# Fitting a minibinder to a hydrogenase maturation protease

How can a small protein cover a greasy surface while also satisfying the polar groups around it? This site on a bacterial hydrogenase maturation protease mixes leucines, isoleucines and aromatic rings with strand backbone and charges of both signs. Burying the nonpolar parts pays, but burying a polar group without a partner has a cost.

The target sequence is: MAVVGVGQELNGDDAAGVRVARALLKRQRAGSSDAPRPAPFSLLVVEAAHAPENCTGAVRRFAPDLVLVVDAAEMGDPPGTIRWLDWREAAGFDASTHTLSVSMLARYLIAELSCEVGVIGIQVQNTSLGAPVSPPVRRAIGSVCRGLTTLLLGVHAPSTPGEA

The starting binder, 89 residues long, is: SRERRRRNFKLIIQILILIIQLDGGEDRESIIEKIKKVLKKFKKEFKGNDDDIKKIMKKVLKAIEKGGDTDKLIELLNKLRQRILRQIQ

Backbone model:
Amino acid sequence: MAVVGVGQELNGDDAAGVRVARALLKRQRAGSSDAPRPAPFSLLVVEAAHAPENCTGAVRRFAPDLVLVVDAAEMGDPPGTIRWLDWREAAGFDASTHTLSVSMLARYLIAELSCEVGVIGIQVQNTSLGAPVSPPVRRAIGSVCRGLTTLLLGVHAPSTPGEA
Amino acid sequence: SRERRRRNFKLIIQILILIIQLDGGEDRESIIEKIKKVLKKFKKEFKGNDDDIKKIMKKVLKAIEKGGDTDKLIELLNKLRQRILRQIQ
């Protein structure tokens, strides 16, 4: 399982995916120091930022079965709206601040790894250079990070054969 | 199967997003329709015989029919998510 945060931190709400990934990494590091237990389920978290092509080596070496991409998007919704997107549809919702589209990243990873790719889109309000993350997007970042922490980190499943 | 694990995991993430949207104050009627669509798709595609998942799904649909109690709906959706997660793990 890999989580990939994409976006340009300098462009306001376009930082959303990177901020989710950074917050999740911080929680992963804090949790891992408590007890060295066999994990029935492995997780890679990557801050891919504005250059997601630079993370492909690390993701390929980890060889996940499922990749979640967290990305800022223009979806025509109220700011801070969170959607699950098919990666093929993500090309229609890409924010204009990225050099590589999420759909192109997904296509590359699927070709290399035969993995599944899912996209969590966060509706932007302001992506101007130097803008802060807007309040509704900041709340959405917190909500997504808490949800992923609970799903991926907060549920430390017992060592069951069904996970292997 | 590997395909079943991937479908169940995708469903769990969809349920998680619906819970986040309910807690975040999005329009409840819109979210309720999304919940119905997700459960209908899951019922069609899920061929497992887990009676506990089927029971929780019925409780979710019943809570939707009664209306009013968002906290109960969130509780039931969390139970559903946790039960499906156990089948993946």
């Amino acid at each position: 399982m890999a989580v990939v945060g994409v976006g340009q931190e300098l462009n306001g709400d376009d930082a959303a995916g990177v901020r989710v990934a950074r917050a999740l990494l911080k929680r992963q590091r804090a949790g891992s120091s408590d007890a060295p237990r066999p994990a029935p389920f492995s997780l890679l978290v990557v801050e891919a930022a504005h250059a997601p092509e630079n993370c492909t080596g690390a993701v390929r070496r980890f060889a996940p079965d499922l990749v979640l991409v967290v990305d800022a998007a223009e979806m025509g919704d109220p700011p801070g709206t969170i959607r699950w997107l098919d990666w093929r549809e993500a090309a229609g919702f890409d924010a204009s601040t990225h050099t590589l589209s999420v759909s192109m990243l997904a296509r590359y990873l699927i070709a290399e790894l035969s993995c599944e790719v899912g996209v969590i889109g966060i509706q932007v309000q302001n992506t101007s250079l130097g803008a802060p993350v807007s309040p509704p997007v900041r709340r959405a970042i917190g909500s997504v990070c808490r949800g992923l922490t609970t799903l991926l980190l907060g549920v430390h499943a017992p060592s069951t054969p069904g996970e292997a | 199967s590997r395909e079943r694990r991937r479908r169940n995991f995708k469903l769990i993430i969809q349920i998680l997003i619906l819970i986040i949207q309910l807690d975040g104050g999005e329009d409840r009627e819109s979210i309720i329709e999304k919940i119905k669509k997700v459960l209908k798709k899951f019922k069609k595609e899920f061929k497992g015989n887990d009676d506990d998942i089927k029971k929780i799904m019925k409780k979710v649909l019943k809570a939707i029919e009664k209306g009013g109690d968002t906290d109960k709906l969130i509780e039931l959706l969390n139970k559903l998510r946790q039960r499906i997660l156990r089948q993946i793990q």

Nothing here is measured in an assay: every structure and every effect on binding is a model's prediction. Each round edits the running best and is compared with it. At the outset, the model cannot place the binder on the target with confidence.

## Helix 1 and the binder's tail

What does I13A do to binding? It trims an isoleucine in the binder's first helix, whose contacts are unknown without a reliable pose. Predicted binding holds about steady, and the edit is not kept. The alanine variant is no easier to place, so there are no contacts to explain the result.

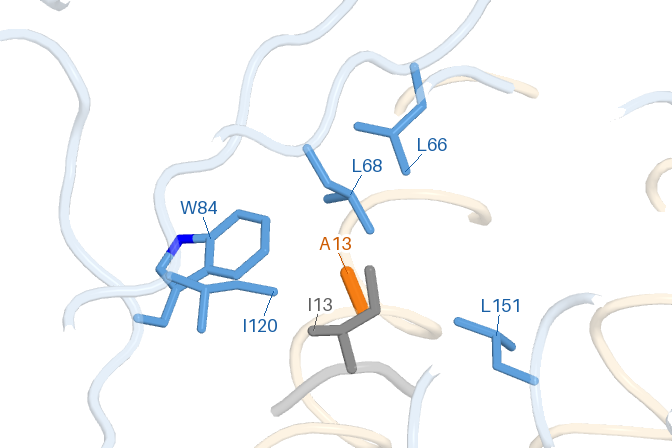
I13A near target L66, L68, W84, I120 and L151, with the old side chain gray, the new one orange and target residues blue, as in all the close-ups. Here and below, any dashes link polar atoms that lie close in one sampled model; the text follows the consensus of the predictions, so the two can differ.

Is L16H better, worse or a tie? It swaps a helix 1 leucine, also without known partners, for a polar ring. The prediction is worse. The pose remains uncertain, so we can only guess that this position needs a nonpolar side chain.

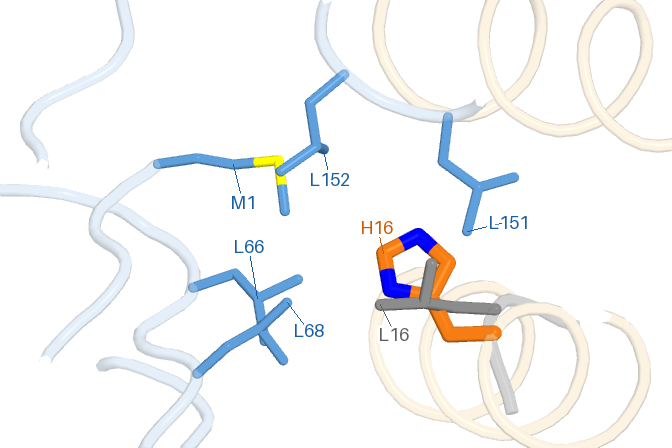
L16H near target M1, L66, L68, L151 and L152, with the old binder overlaid on the new pose.

What would you expect from Q89R, which gives a positive side chain to the binder's last residue, so far unplaced on the target? Expect roughly unchanged binding. No dependable pose emerges and the glutamine stays. A chain end is often mobile, which may make it tolerant.

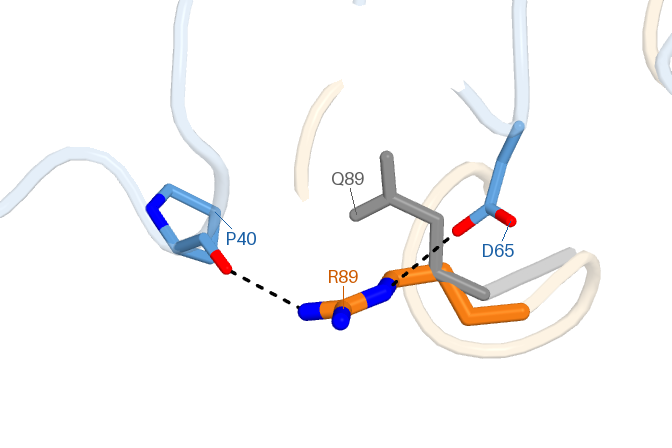
Q89R near target P40 and D65, with the old binder overlaid on the new pose.

How does I17K affect binding? It replaces another helix 1 isoleucine of unknown contacts with a charged lysine. It weakens predicted binding. The pose is still unresolved, but if this face of the helix is meant to be buried, stripping water from a lysine would be costly.

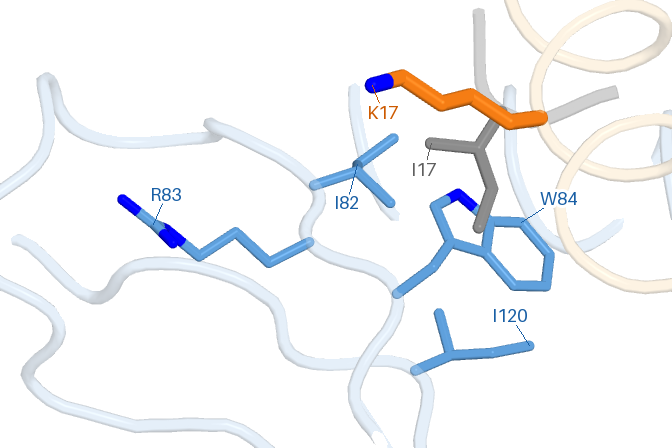
I17K near target I82, R83, W84 and I120.

## Helix 2, the loop and the target strand at I82

Is K34E a gain, a loss or a tie? It reverses the charge of a helix 2 lysine that has no established partner. It is a predicted gain and becomes the running best. The binder now has a pose we can read, yet E34 makes no lasting contact with the target, so contacts do not explain the result. Less positive charge in a lysine-rich helix may help indirectly.

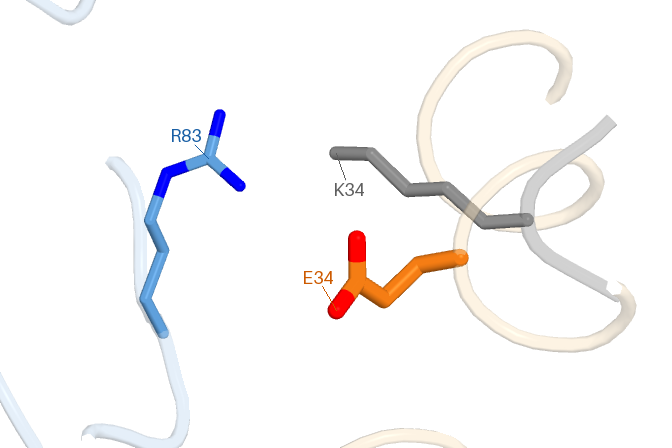
K34E near target R83.

What should we expect from E26Q? This glutamate, in the loop after the binder's first helix, only grazes target G80, T81 and I82. Expect stronger binding, probably, and the edit is carried forward. Q26 settles against T81 and I82 and hydrogen-bonds to the I82 backbone, although binder R5 loses its salt bridge to target D65. A neutral amide plausibly suits the strand because it can donate a hydrogen bond, which a charged carboxylate cannot.

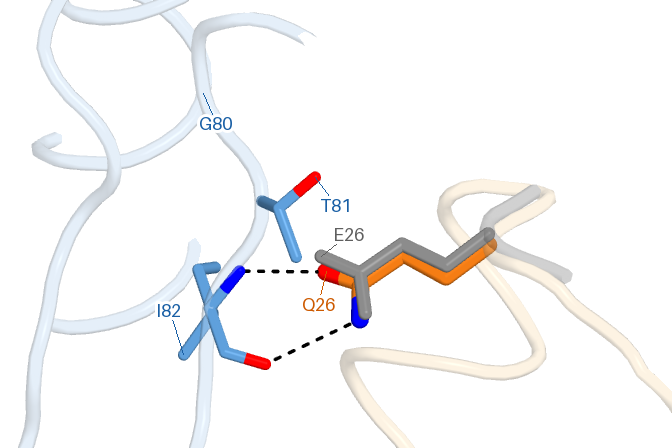
E26Q near target G80, T81 and I82, with the old binder overlaid on the new pose.

What does Q26I do, putting a branched hydrocarbon where that amide meets target T81 and I82? It weakens modelled binding, so Q26 stays. The isoleucine leans on target P78 instead, and the backbone hydrogen bond is gone. Elsewhere contacts are traded: binder I20 reaches target I82, for example, while binder F9 leaves target L66. Both alternatives to glutamine lack its hydrogen bond, suggesting that the bond matters more than greasiness here.

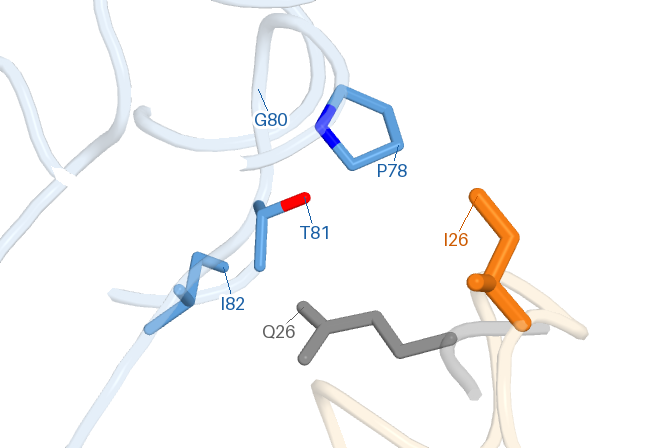
Q26I near target P78, G80, T81 and I82.

Does Q21E come out better, worse or level? Binder Q21, in helix 1, also rests against target I82 and hydrogen-bonds to its backbone. The prediction is far worse. E21 still touches I82 but loses the hydrogen bond, and binder R6 loses a salt bridge with target D65. The shape is almost unchanged, so the likely trouble is a charge left against the strand with no hydrogen to donate.

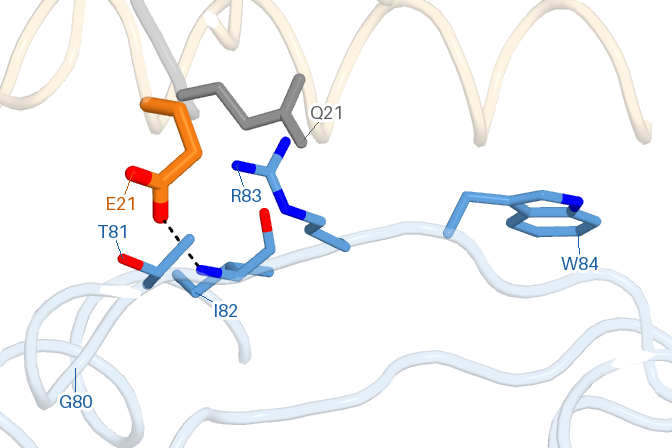
Q21E near target G80, T81, I82, R83 and W84.

## Helices 4 and 1 along the nonpolar patch

What would you expect if binder R81, a helix 4 residue that just brushes target L151, became aromatic through R81F? Expect weaker binding, likely. F81 does nestle against target F41 and L152, but the pose shifts. Binder D23 gains a salt bridge to target R146 and binder N78 meets target L151, while binder F9 loses target M1, F41 and L66. The new ring may compete with F9 for the same patch, so an attractive local contact can cost more than it earns.

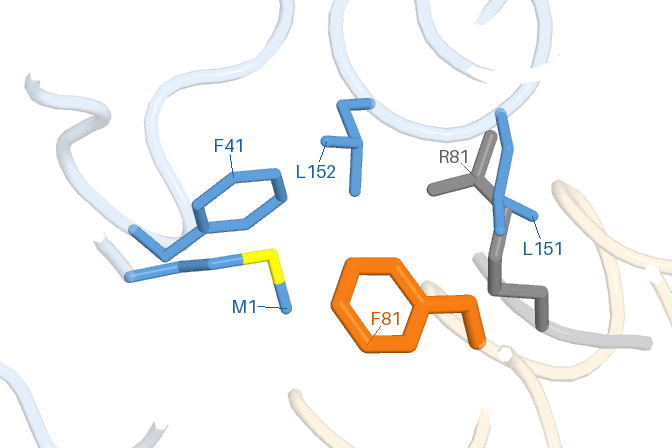
R81F near target M1, F41, L151 and L152, with the old binder overlaid on the new pose.

What does Q21W do to binding? It puts a bulky indole in place of the helix 1 glutamine that touches target I82 and bonds to its backbone. It weakens predicted binding greatly, and the model can no longer settle on a pose. Together with Q21E, this suggests that the position needs both the size and the hydrogen-bonding pattern of an amide.

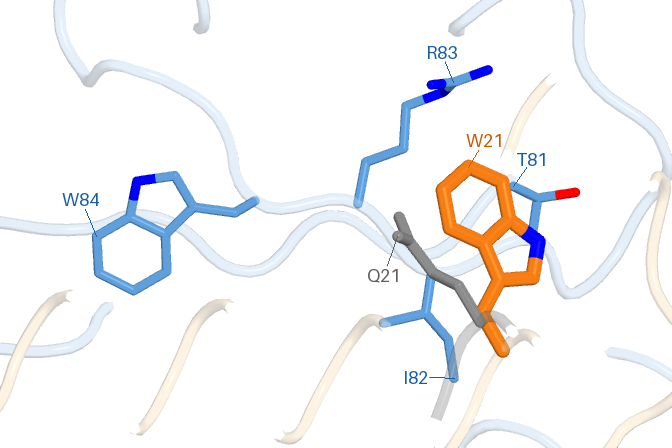
Q21W near target T81, I82, R83 and W84.

Is I88V better, worse or a tie? It shortens an isoleucine at the end of the binder's fourth helix that has only a glancing contact with target F41. The model calls it worse. V88 has no stable target contact. Far away, binder Q26 loses its backbone hydrogen bond, and binder F9 and I13 leave target L66 and L151, despite gains such as a salt bridge from binder D71 to target R146. Those losses may matter, but the local change does not explain them.

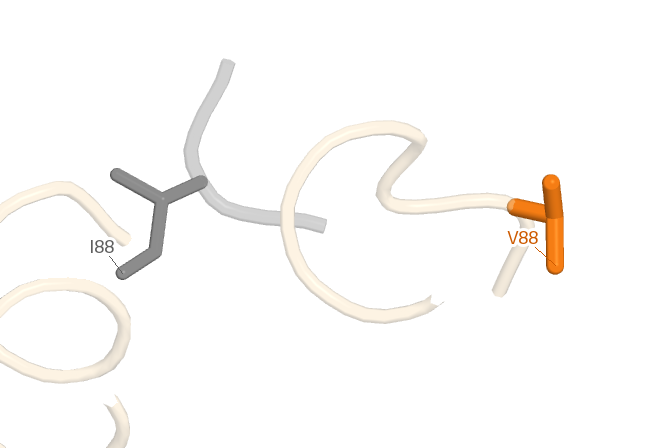
I88V, with the old binder overlaid on the new pose and no target residue near enough to draw.

What would you expect from I13G? In the running best, binder I13 lies against target M1, L68, W84 and L151, and glycine removes its side chain altogether. Expect stronger binding, probably, and this variant becomes the running best. G13 only skims target L66 and W84, and the pose shifts. Binder R5 takes over the salt bridge to target D65 from R6, which now meets target C115, while binder F9 trades target F41 for D65.

Removing bulk may let the helix seat differently, enough to offset glycine's usual cost to helix stability. Alanine only tied here, but in a binder with no reliable pose, so it is unclear whether glycine itself is required.

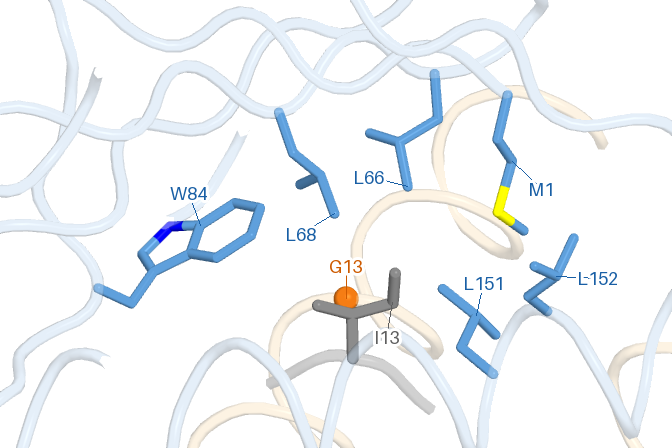
I13G near target M1, L66, L68, W84, L151 and L152.

What does I88T do, now that binder I88 has no consistent contact with the target? It strengthens predicted binding and is kept. T88 makes no steady contact either. Elsewhere, salt bridges form from binder K10 to target D86 and from binder D23 to target R146, while binder F9 leaves target M1. A hydroxyl may suit an exposed helix end better than the similarly sized valine did, but the two were tried in different backgrounds and any effect appears indirect.

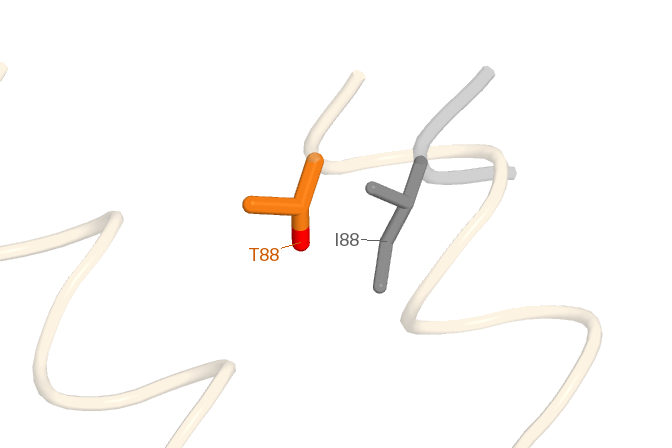
I88T, with no target residue near enough to draw.

## The rim and outer faces

Is F9L a gain, a loss or a tie? Binder F9, early in helix 1, lies across target D65 and L66. It is a predicted tie, so F9 remains. The leucine contacts target M1, F41 and L66 as the pose shifts. Binder R2 gains a salt bridge to target D65 and binder R6 a hydrogen bond to the target S114 backbone. Against that, binder K10 loses its salt bridge, and binder I20 and Q26 lose packing against target V144 and I82. The exchanges seem to cancel.

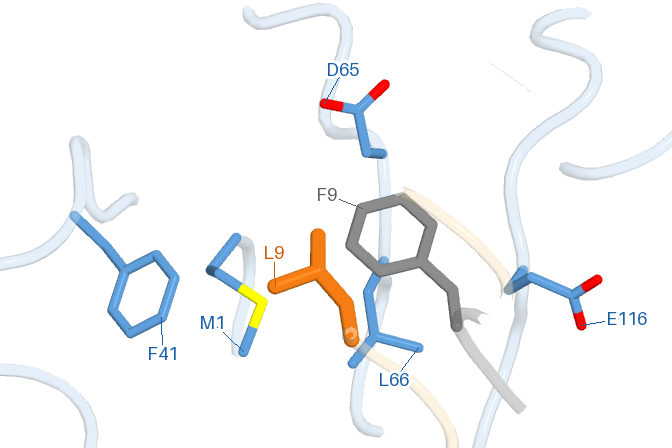
F9L near target M1, F41, D65, L66 and E116.

What should we expect from S30Q, which lengthens a helix 2 serine that has no regular partner on the target? Expect roughly unchanged binding, and the serine stays. Q30 reaches just far enough to graze target R83, probably too light a touch to matter.

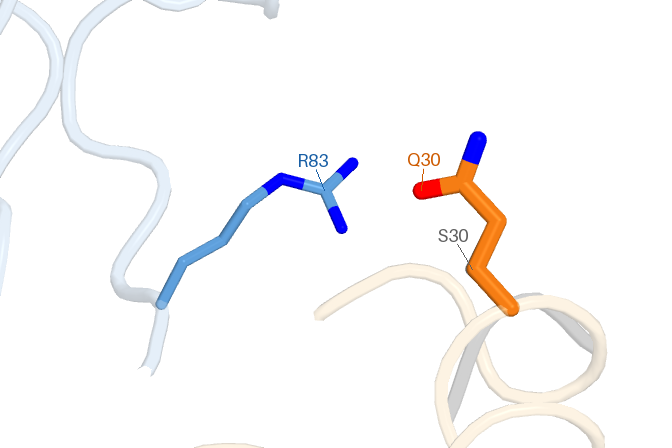
S30Q near target R83.

How does K10T affect binding? Binder K10, in helix 1, forms a salt bridge with target D86 and lies against E116, but it also sits near the like charge of target R88. The edit weakens predicted binding and is dropped. T10 hydrogen-bonds to E116, but the salt bridge is gone and binder R6 loses target C115. The lysine's attraction to the acidic pair apparently outweighs the nearby repulsion.

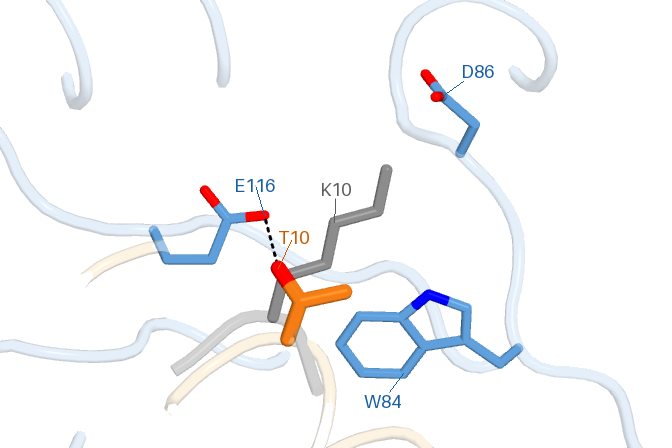
K10T near target W84, D86 and E116.

Is E65D better, worse or a tie? It shortens a glutamate in the binder's third helix that makes no sustained contact with the target. The model gives a tie, and E65 is retained. The aspartate also stays clear of the target and keeps the same charge, so there is probably little for the interface to feel.

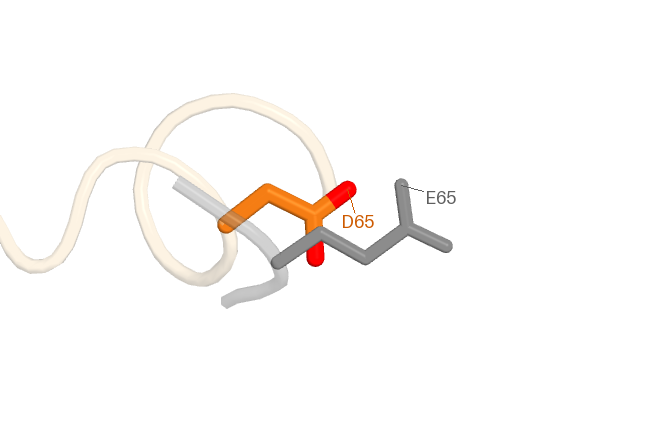
Binder edit E65D, with no target residue near enough to draw.

## What the target asks of a binder

The overall best design carries I13G/E26Q/K34E/I88T. It is predicted to bind far better than the start, with a confidently modelled interface.

Its sequence is: SRERRRRNFKLIGQILILIIQLDGGQDRESIIEEIKKVLKKFKKEFKGNDDDIKKIMKKVLKAIEKGGDTDKLIELLNKLRQRILRQTQ

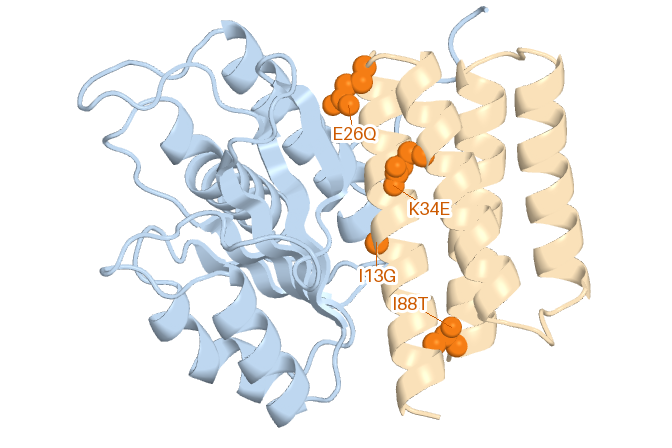
The final complex, with the target pale blue, the binder pale orange and the side chains that differ from the start as orange spheres.

The predictions favor a binder whose first helix carries most of the interface on a nonpolar face. Binder L16 and I19 cover target L151, I17 meets target R83, W84 and I120, and I20 lies along target S143, V144, G147 and L148. Binder Q14 adds contact with target W84, and L85 from helix 4 covers target F41. Binder position 9 accepts phenylalanine or leucine against target L66, while glycine is preferred to isoleucine at position 13.

At the target strand, the predictions favor glutamines at binder positions 21 and 26, both hydrogen-bonded to the I82 backbone, with position 21 the more sensitive. Around the rim they favor complementary charges: binder R5 with target D65, K10 with target D86, and D23 with target R146. Binder E34 and T88 help without steady target contact, so their lessons may not transfer to another scaffold.

The modelled results argue against histidine at binder position 16, lysine at 17, acidic or hydrophobic replacements for the strand-binding glutamines, threonine at 10, and a phenylalanine at 81 that may crowd helix 1 off its patch.